Changes to a minibinder against an SDR family oxidoreductase

The target is an SDR family NAD(P)-dependent oxidoreductase from Sphingobacteriaceae.

Target sequence: MKNPEIHKIAVIGCGWLGFPLAVNLIKNGYYVKGSTTSKEKITRLSAHHIDPFLVQLNPNYEGDDAQLFLDVELLIINIPPGRSSVSVTNYQQKIENLIIEISKSPIKKLIFISSTSVYKEINDKVNEATLALDNSEAALRMLDAENTLKSIKNVDTSIIRMAGLIGPDRHPGRFFAGRENIPNGLSPVNLIHLDDCIGLIEYVIENNFWGETFNGAAPSHPKKTDFYDLASQKLYNKSAKFINEKGDFKIVDSSKIIAKGYEFKHPDLMEWLLQTPQN

Starting minibinder sequence: MRKFYLVKDEISGYFNVLASDSDDDDDIDVDDLDLSGFTYVRRMTIKEVLKLKDEDPGLLILDADSVFRR

Predicted complex (target, then binder):
């Protein structure tokens, strides 16, 4: 359901999540600007009615005119940290340089796609009020980005901490197929399907949940051994053999968004695996 | 000649190999890898791939085109 106060949305990072998100936002009646780092993808974005912009953060903002791209009410930031040592050390600078451009724009609302990896494994449920945050370099980098984006004056920044992403072209049978002696087989999974990633983001927009942090994780947490062995059998006809032990774990709790009325499309991950012959 | 790329799955942390039949000089698109849930590690020779497969029988060797269809 379109939010009548939002007309134009920019999505930076139109990849596995960002592209289908942009497509669904258009179906809901928004004008959507989408970024890509590749000229080859400009035509694909246009073909789906996404207004395409070449945007690169190296770490300075480069490509098409930032003030044309950011002439929107809402910016959705889906920028992964990258994988090279240079990309990893520059991530905070990329965020800071993007903020410089945001400060020159009419943007009043942000959604930042973060990760549940920020939570420490305390062998219990973790929620958005949990103080036990992880201190790995990756977690600290993500938390720094969250805090920097939340500090922007006159902009309401919402944070969505996504659990492990699954869905089309990221089927969970890929993760552990054919492996043996995999640790922590009795530990719970924390995953979210692409449909719920999109649905959660749309729900935040539709209901004006600005300035808040939400977990995005399916409310089911099957044991790794049960879930990944089944997934591996379905995708590759291979086993995933776990050690029957429960290491350090967490259970990511999405009760906050559920209490606000969000209904997961794939709440039962085992049921999803059993019913869906997805590629 | 086929190109091989060592990658790490973001969920499992295990290594996989992506194989590309492309004959061009272009390397794999790192942004497409990141968006597909892989971290790029390095290029590999076929000799290195075969050695790694012997050491790790669970190693997946995936077609890069299949990974990037979306």
């Amino acid at each position: 359901m379109k939010n009548p106060e939002i007309h134009k949305i920019a999505v930076i990072g139109c990849g596995w999540l960002g592209f289908p998100l942009a497509v669904n936002l258009i179906k809901n009646g928004y004008y959507v600007k989408g970024s890509t780092t590749s000229k080859e993808k400009i035509t694909r974005l246009s073909a789906h009615h996404i207004d395409p912009f070449l945007v690169q953060l190296n770490p300075n903002y480069e490509g098409d005119d930032a003030q044309l791209f950011l002439d929107v009410e809402l910016l959705i930031i889906n920028i992964p940290p990258g994988r090279s040592s240079v990309s990893v050390t520059n991530y905070q600078q990329k965020i800071e340089n993007l903020i410089i451009e945001i400060s020159k724009s009419p943007i009043k609302k942000l959604i930042f796609i973060s990760s549940t990896s920020v939570y420490k494994e305390i062998n219990d449920k973790v929620n958005e009020a949990t103080l036990a945050l992880d201190n790995s370099e990756a977690a600290l980098r993500m938390l720094d980005a969250e805090n920097t984006l939340k500090s922007i004056k006159n902009v309401d920044t919402s944070i969505i901490r996504m659990a492990g992403l699954i869905g089309p072209d990221r089927h969970p049978g890929r993760f552990f197929a054919g492996r043996e002696n995999i640790p922590n087989g009795l530990s719970p999974v924390n995953l979210i399907h692409l449909d719920d990633c999109i649905g959660l983001i749309e729900y935040v927009i539709e209901n004006n949940f600005w300035g808040e942090t939400f977990n995005g994780a399916a409310p089911s947490h099957p044991k790794k051994t049960d879930f990944y062995d089944l997934a591996s059998q379905k995708l590759y006809n291979k086993s995933a053999k776990f050690i029957n032990e429960k290491g350090d774990f967490k259970i990511v709790d999405s009760s906050k968004i559920i209490a606000k009325g969000y209904e997961f499309k794939h709440p039962d991950l085992m049921e999803w695996l059993l019913q869906t012959p997805q590629n | 000649m086929r190109k091989f790329y060592l990658v790490k799955d973001e969920i499992s942390g295990y290594f996989n190999v992506l194989a590309s039949d492309s004959d061009d000089d272009d390397d794999i698109d790192v942004d497409d890898l990141d968006l597909s849930g892989f971290t790029y590690v390095r290029r590999m020779t076929i000799k290195e791939v075969l050695k790694l497969k012997d050491e790790d029988p669970g190693l997946l060797i995936l077609d890069a085109d299949s990974v990037f269809r979306r």

All structures and binding outcomes here were predicted by computation, and none has been measured.

Variant 1. R69K, in a loop near the binder's C-terminus, scored about level with the starting design, which remained the running best. Arg69 had only grazed the target's Asp169, and lysine made similarly faint contact with the target's Asp169 and Arg44. Exchanging one positive side chain for another probably altered little at such a peripheral site.

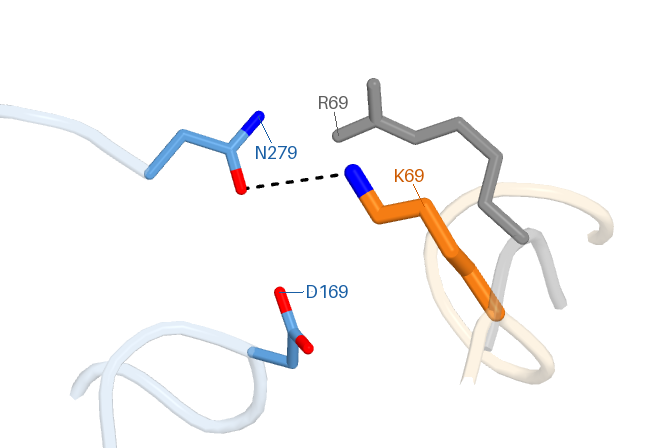
R69K is shown with target Asp169 and Asn279, with the old side chain in gray, the new one in orange and target residues in blue. The close-ups each come from a single predicted structure, whose polar contacts are dashed; the description keeps to bonds found in a majority of the models.

Variant 2. V41A and G58Q together left the ranking essentially unchanged and were not kept. Position 41, in the binder's third strand, had no consistent target contact as either residue. In a loop, Gln58 rested against the target's Gly178 and Arg179, which glycine had only brushed, and hydrogen-bonded to its Lys238. However, backbone hydrogen bonds from binder Phe15 to target Arg179 and from binder Arg70 to target Arg44 disappeared, perhaps offsetting those gains.

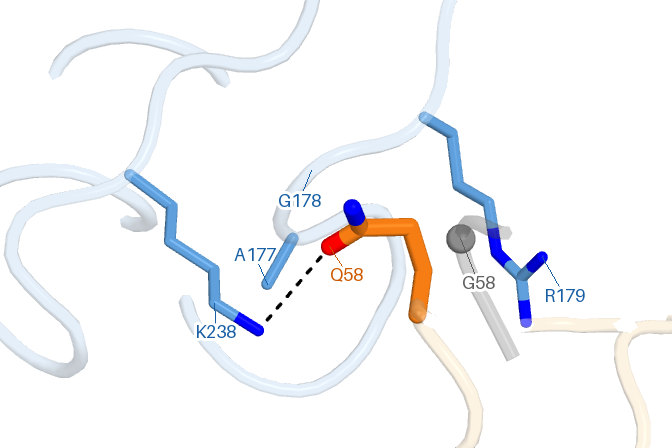
G58Q is shown with target Ala177, Gly178, Arg179 and Lys238.

Variant 3. Y40Q, in the third strand, was strongly disfavored by the calculation. The binder could no longer be placed reliably on the target. Tyr40 had made no stable target contact, so the interface does not explain this result. Its aromatic ring may have supported the binder's own fold.

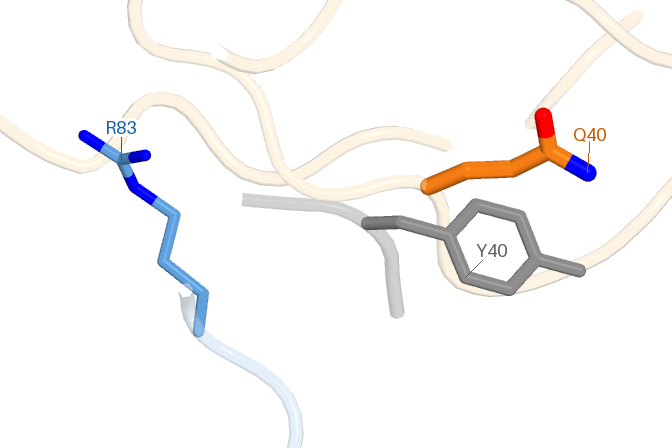
Y40Q is shown with target Arg83.

Variant 4. I11K with Y14D scored far below the running best and gave no dependable model of the complex. The binder's loop residue Ile11 had lain against target Phe175, while Tyr14, in its second strand, had covered target Phe176 and Arg179. Charged groups are costly to withdraw from water, so they plausibly suited this aromatic patch poorly, although neither change was tested alone.

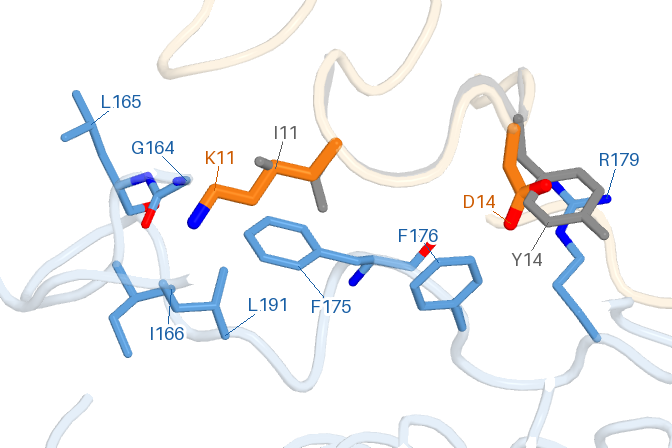
I11K and Y14D are laid onto the earlier design's pose, with target residues including Phe175, Phe176 and Arg179.

Variant 5. L35D and S36G, both in the first helix, ranked higher and gave a new running best. Leu35 had packed against the target's Gly15 and Pro80. Asp35 instead met its Gly15 and Trp16, adding a hydrogen bond to the Trp16 backbone. Positions 35 and 36 retained their backbone hydrogen bonds to target Arg170 and Arg174, respectively. A carboxylate is a good partner for an exposed backbone NH, which could explain the gain, but the glycine may also have contributed.

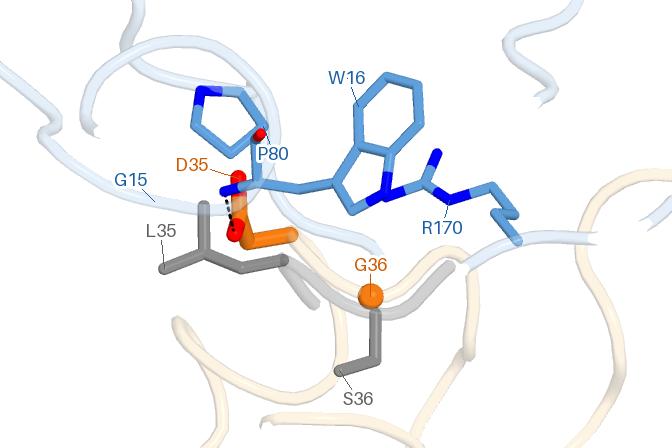
L35D and S36G are shown with target Gly15, Trp16, Pro80 and Arg170.

Variant 6. D9E plus G58A was superior by the score, and both changes were carried forward. In the first strand, the longer Glu9 preserved aspartate's salt bridge to target Arg174 and its contact with target Phe175. Ala58 settled against the target's Gly178 and Arg179, where glycine had hardly reached. That added packing may have helped, but Gln58 had made it too in variant 2 without a net gain, and the credit cannot be divided between the changes.

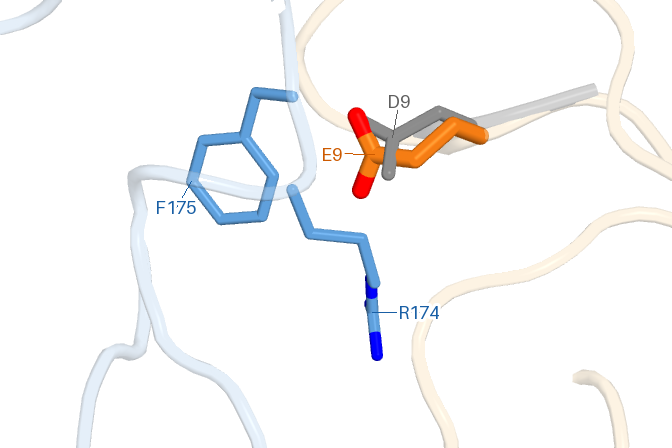
D9E is shown with target Arg174 and Phe175.

Variant 7. D34E, in the first helix, scored above the running best and replaced it. Asp34 had touched target Pro80 and formed a salt bridge with target Arg83, whereas Glu34 simply lay against that arginine. Glutamate carries the same charge on a longer arm and may have fitted this target loop more comfortably. With a salt bridge lost, however, the contacts offer no clear explanation.

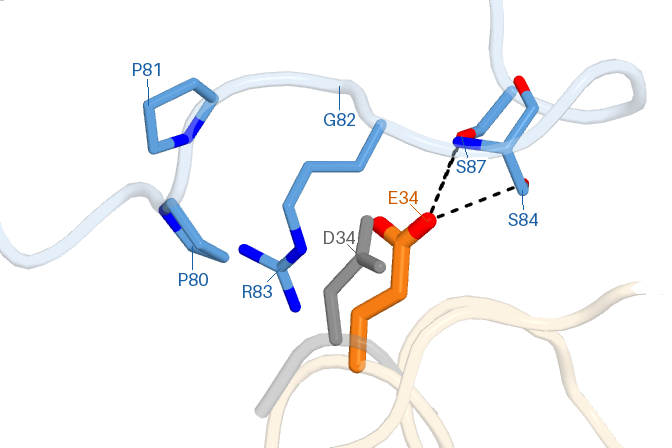
D34E is shown with target Pro80 through Ser84 and Ser87.

Variant 8. The pair E34D and A58E ranked lower and was dropped. Asp34 packed against the target's Pro80 and Gly82 and made hydrogen bonds to its Arg83 and Ser87. Glu58 kept alanine's packing and added a salt bridge to target Lys238. Elsewhere, binder Glu9 lost its salt bridge to target Arg174, and binder Phe15 lost its backbone hydrogen bond to target Arg179. Undoing variant 7 probably accounted for some of the decline, despite the new polar contacts.

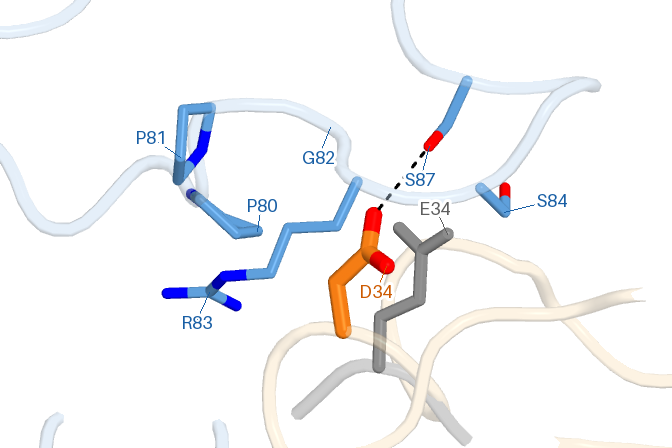
E34D is shown with target residues including Pro80, Gly82, Arg83 and Ser87.

Variant 9. L60F with R69H was disfavored by the calculation, so neither was retained. Leu60, in the fourth strand, had contacted the target's Arg174 and Tyr236. Phenylalanine kept the tyrosine contact but met target Ala177 in place of Arg174, which also lost its salt bridge with binder Glu9 and its packing with binder Leu62. His69, like arginine, only skimmed target Asp169. The bulkier ring at position 60 seems the likelier cause, although it was not isolated.

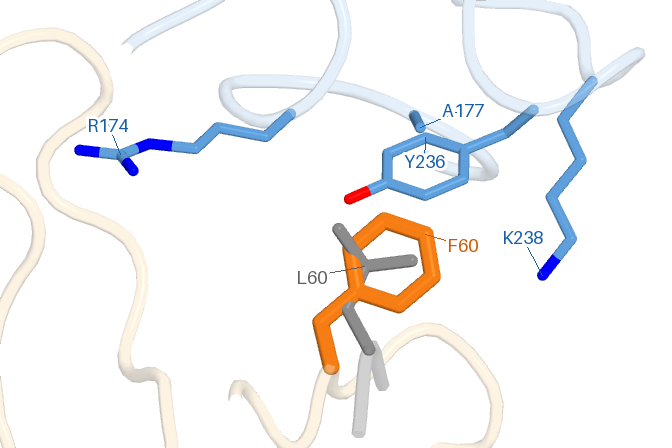
L60F is shown with target Arg174, Ala177, Tyr236 and Lys238.

Variant 10. E10N, N16Q and F68L were together favored by the calculation, and all three entered the running best. The loop residue Asn10 packed against target Arg83, which glutamate had scarcely touched. In the second strand, Gln16 hydrogen-bonded to the backbone of target Arg174, whereas the shorter asparagine had lacked a regular partner. Loop position 68 had no lasting target contact before or after.

Contacts shifted elsewhere too. Target Arg174 gained packing from binder Val67 while losing the Glu9 salt bridge and the Leu62 contact, and binder Glu34 no longer lay against target Arg83. Glutamine's extra reach is one plausible reason for the gain, but the three changes can only be judged as a group.

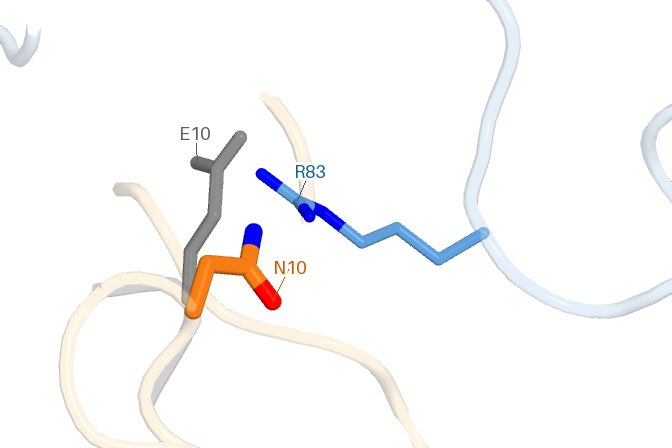
E10N is shown with target Arg83.

Variant 11. G36S and G37N, where the first helix runs into a loop, were inferior by the score and were discarded. Gly36 had made backbone hydrogen bonds to the target's Arg170 and Arg174. Ser36 lost both and merely brushed Arg170, as position 37 did with either residue. Binder Phe38 also lost its packing against target Arg174. Glycine permits backbone shapes that other residues resist, and this turn may have relied on that freedom. Still, Ser36 had bonded to Arg174 in the starting design, so any strain probably depended on Asn37 or on the intervening changes.

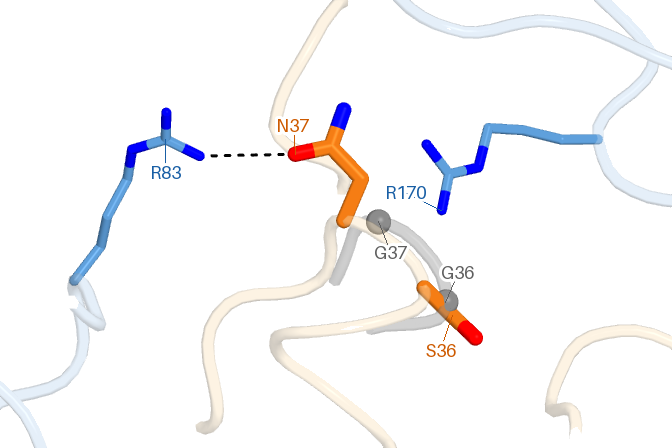
G36S and G37N are shown with target Arg83 and Arg170.

Variant 12. D56W, in a loop, scored below the running best, and aspartate stayed. Tryptophan replaced a salt bridge to target Arg179 with packing against the same residue, while binder Ala58 lost its contact with that arginine. A compact negative partner apparently suited this positive side chain better than a large ring did.

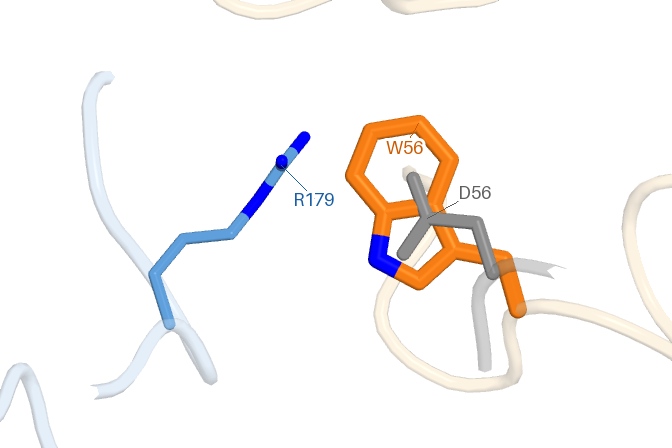
D56W is shown with target Arg179.

Variant 13. V67A, in the C-terminal loop, made no appreciable difference to the ranking and was not adopted. Valine had leaned on target Arg174, whereas the smaller alanine only grazed it and target Asp169. Meanwhile, binder Glu34 gained hydrogen bonds to the side chain and backbone of target Ser84. Either these compensated, or the valine contact had mattered little.

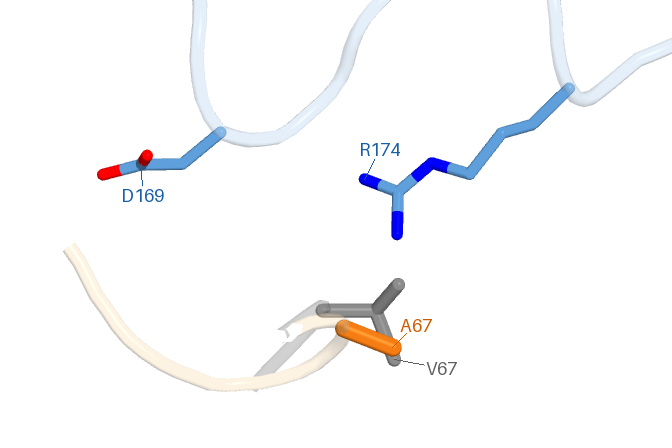
V67A is shown with target Asp169 and Arg174.

Variant 14. With Q16K and L59T, the design scored on a par with the running best, which stayed in place. Lys16 kept the hydrogen bond to the target's Arg174 backbone and added one to its Phe175 backbone. Loop position 59 remained at the edge of contact with target Arg179. Target Arg174 recovered its interactions with binder Glu9 and Leu62 but lost those with binder Gly36 and Phe38, suggesting a roughly even trade.

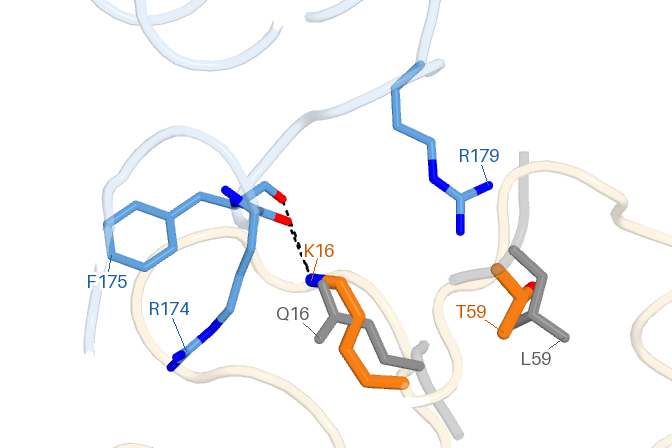
Q16K and L59T are shown with target Arg174, Phe175 and Arg179.

Variant 15. R69G ranked about the same as the running best and was not carried forward. Arginine's glancing contacts with target Trp16 and Asp169 gave way to equally slight ones with target Arg44 and Asp169, and binder Glu34 again gained hydrogen bonds to target Ser84. Together with variant 1, this suggested that the side chain at position 69 contributed little.

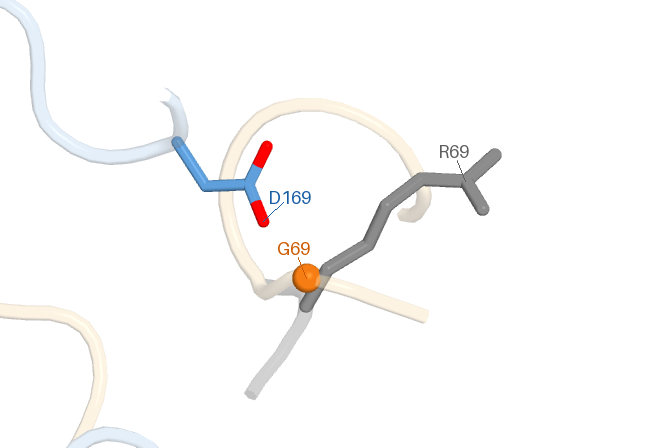
R69G is shown with target Asp169.

The best design overall was variant 10, carrying D9E, E10N, N16Q, D34E, L35D, S36G, G58A and F68L. It ranked far higher than the start, and its interface was predicted with confidence.

Final sequence: MRKFYLVKENISGYFQVLASDSDDDDDIDVDDLEDGGFTYVRRMTIKEVLKLKDEDPALLILDADSVLRR

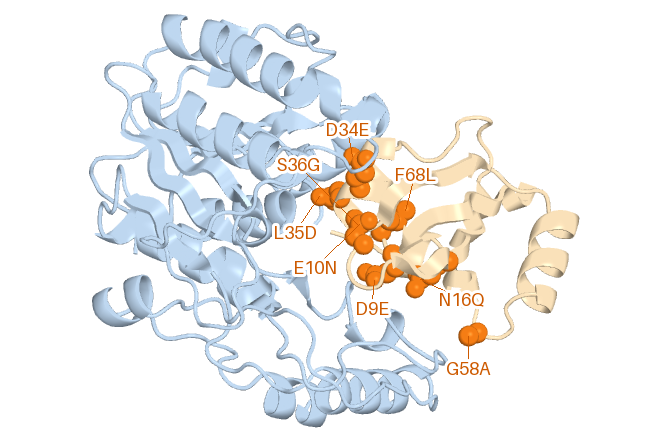
The final complex is shown with the target in pale blue, the binder in pale orange and side chains that differ from the start as orange spheres.

The predictions favor a binder that covers the target's Arg174, Phe175, Phe176 and Arg179. On the binder, that meant nonpolar or aromatic side chains at Ile11 and Tyr14, Phe38 and Leu60 against target Arg174, and a hydrogen bond from Ser12 to the target backbone. The favored combinations also included a long hydrogen-bond donor at position 16, a small alanine at 58, asparagine at 10, and Asp35 followed by two glycines. Acidic groups suited the surrounding positive residues: binder Asp56 paired with target Arg179, binder Asp32 paired with target Lys41, and glutamate was preferred to aspartate at position 34. Binder positions 67 and 69 tolerated smaller residues.

The predictions argue against glutamine in place of binder Tyr40 or tryptophan in place of Asp56. On the evidence of paired changes, they also discourage charges at positions 11 and 14, replacing both glycines at 36 and 37, and a bulky ring at 60.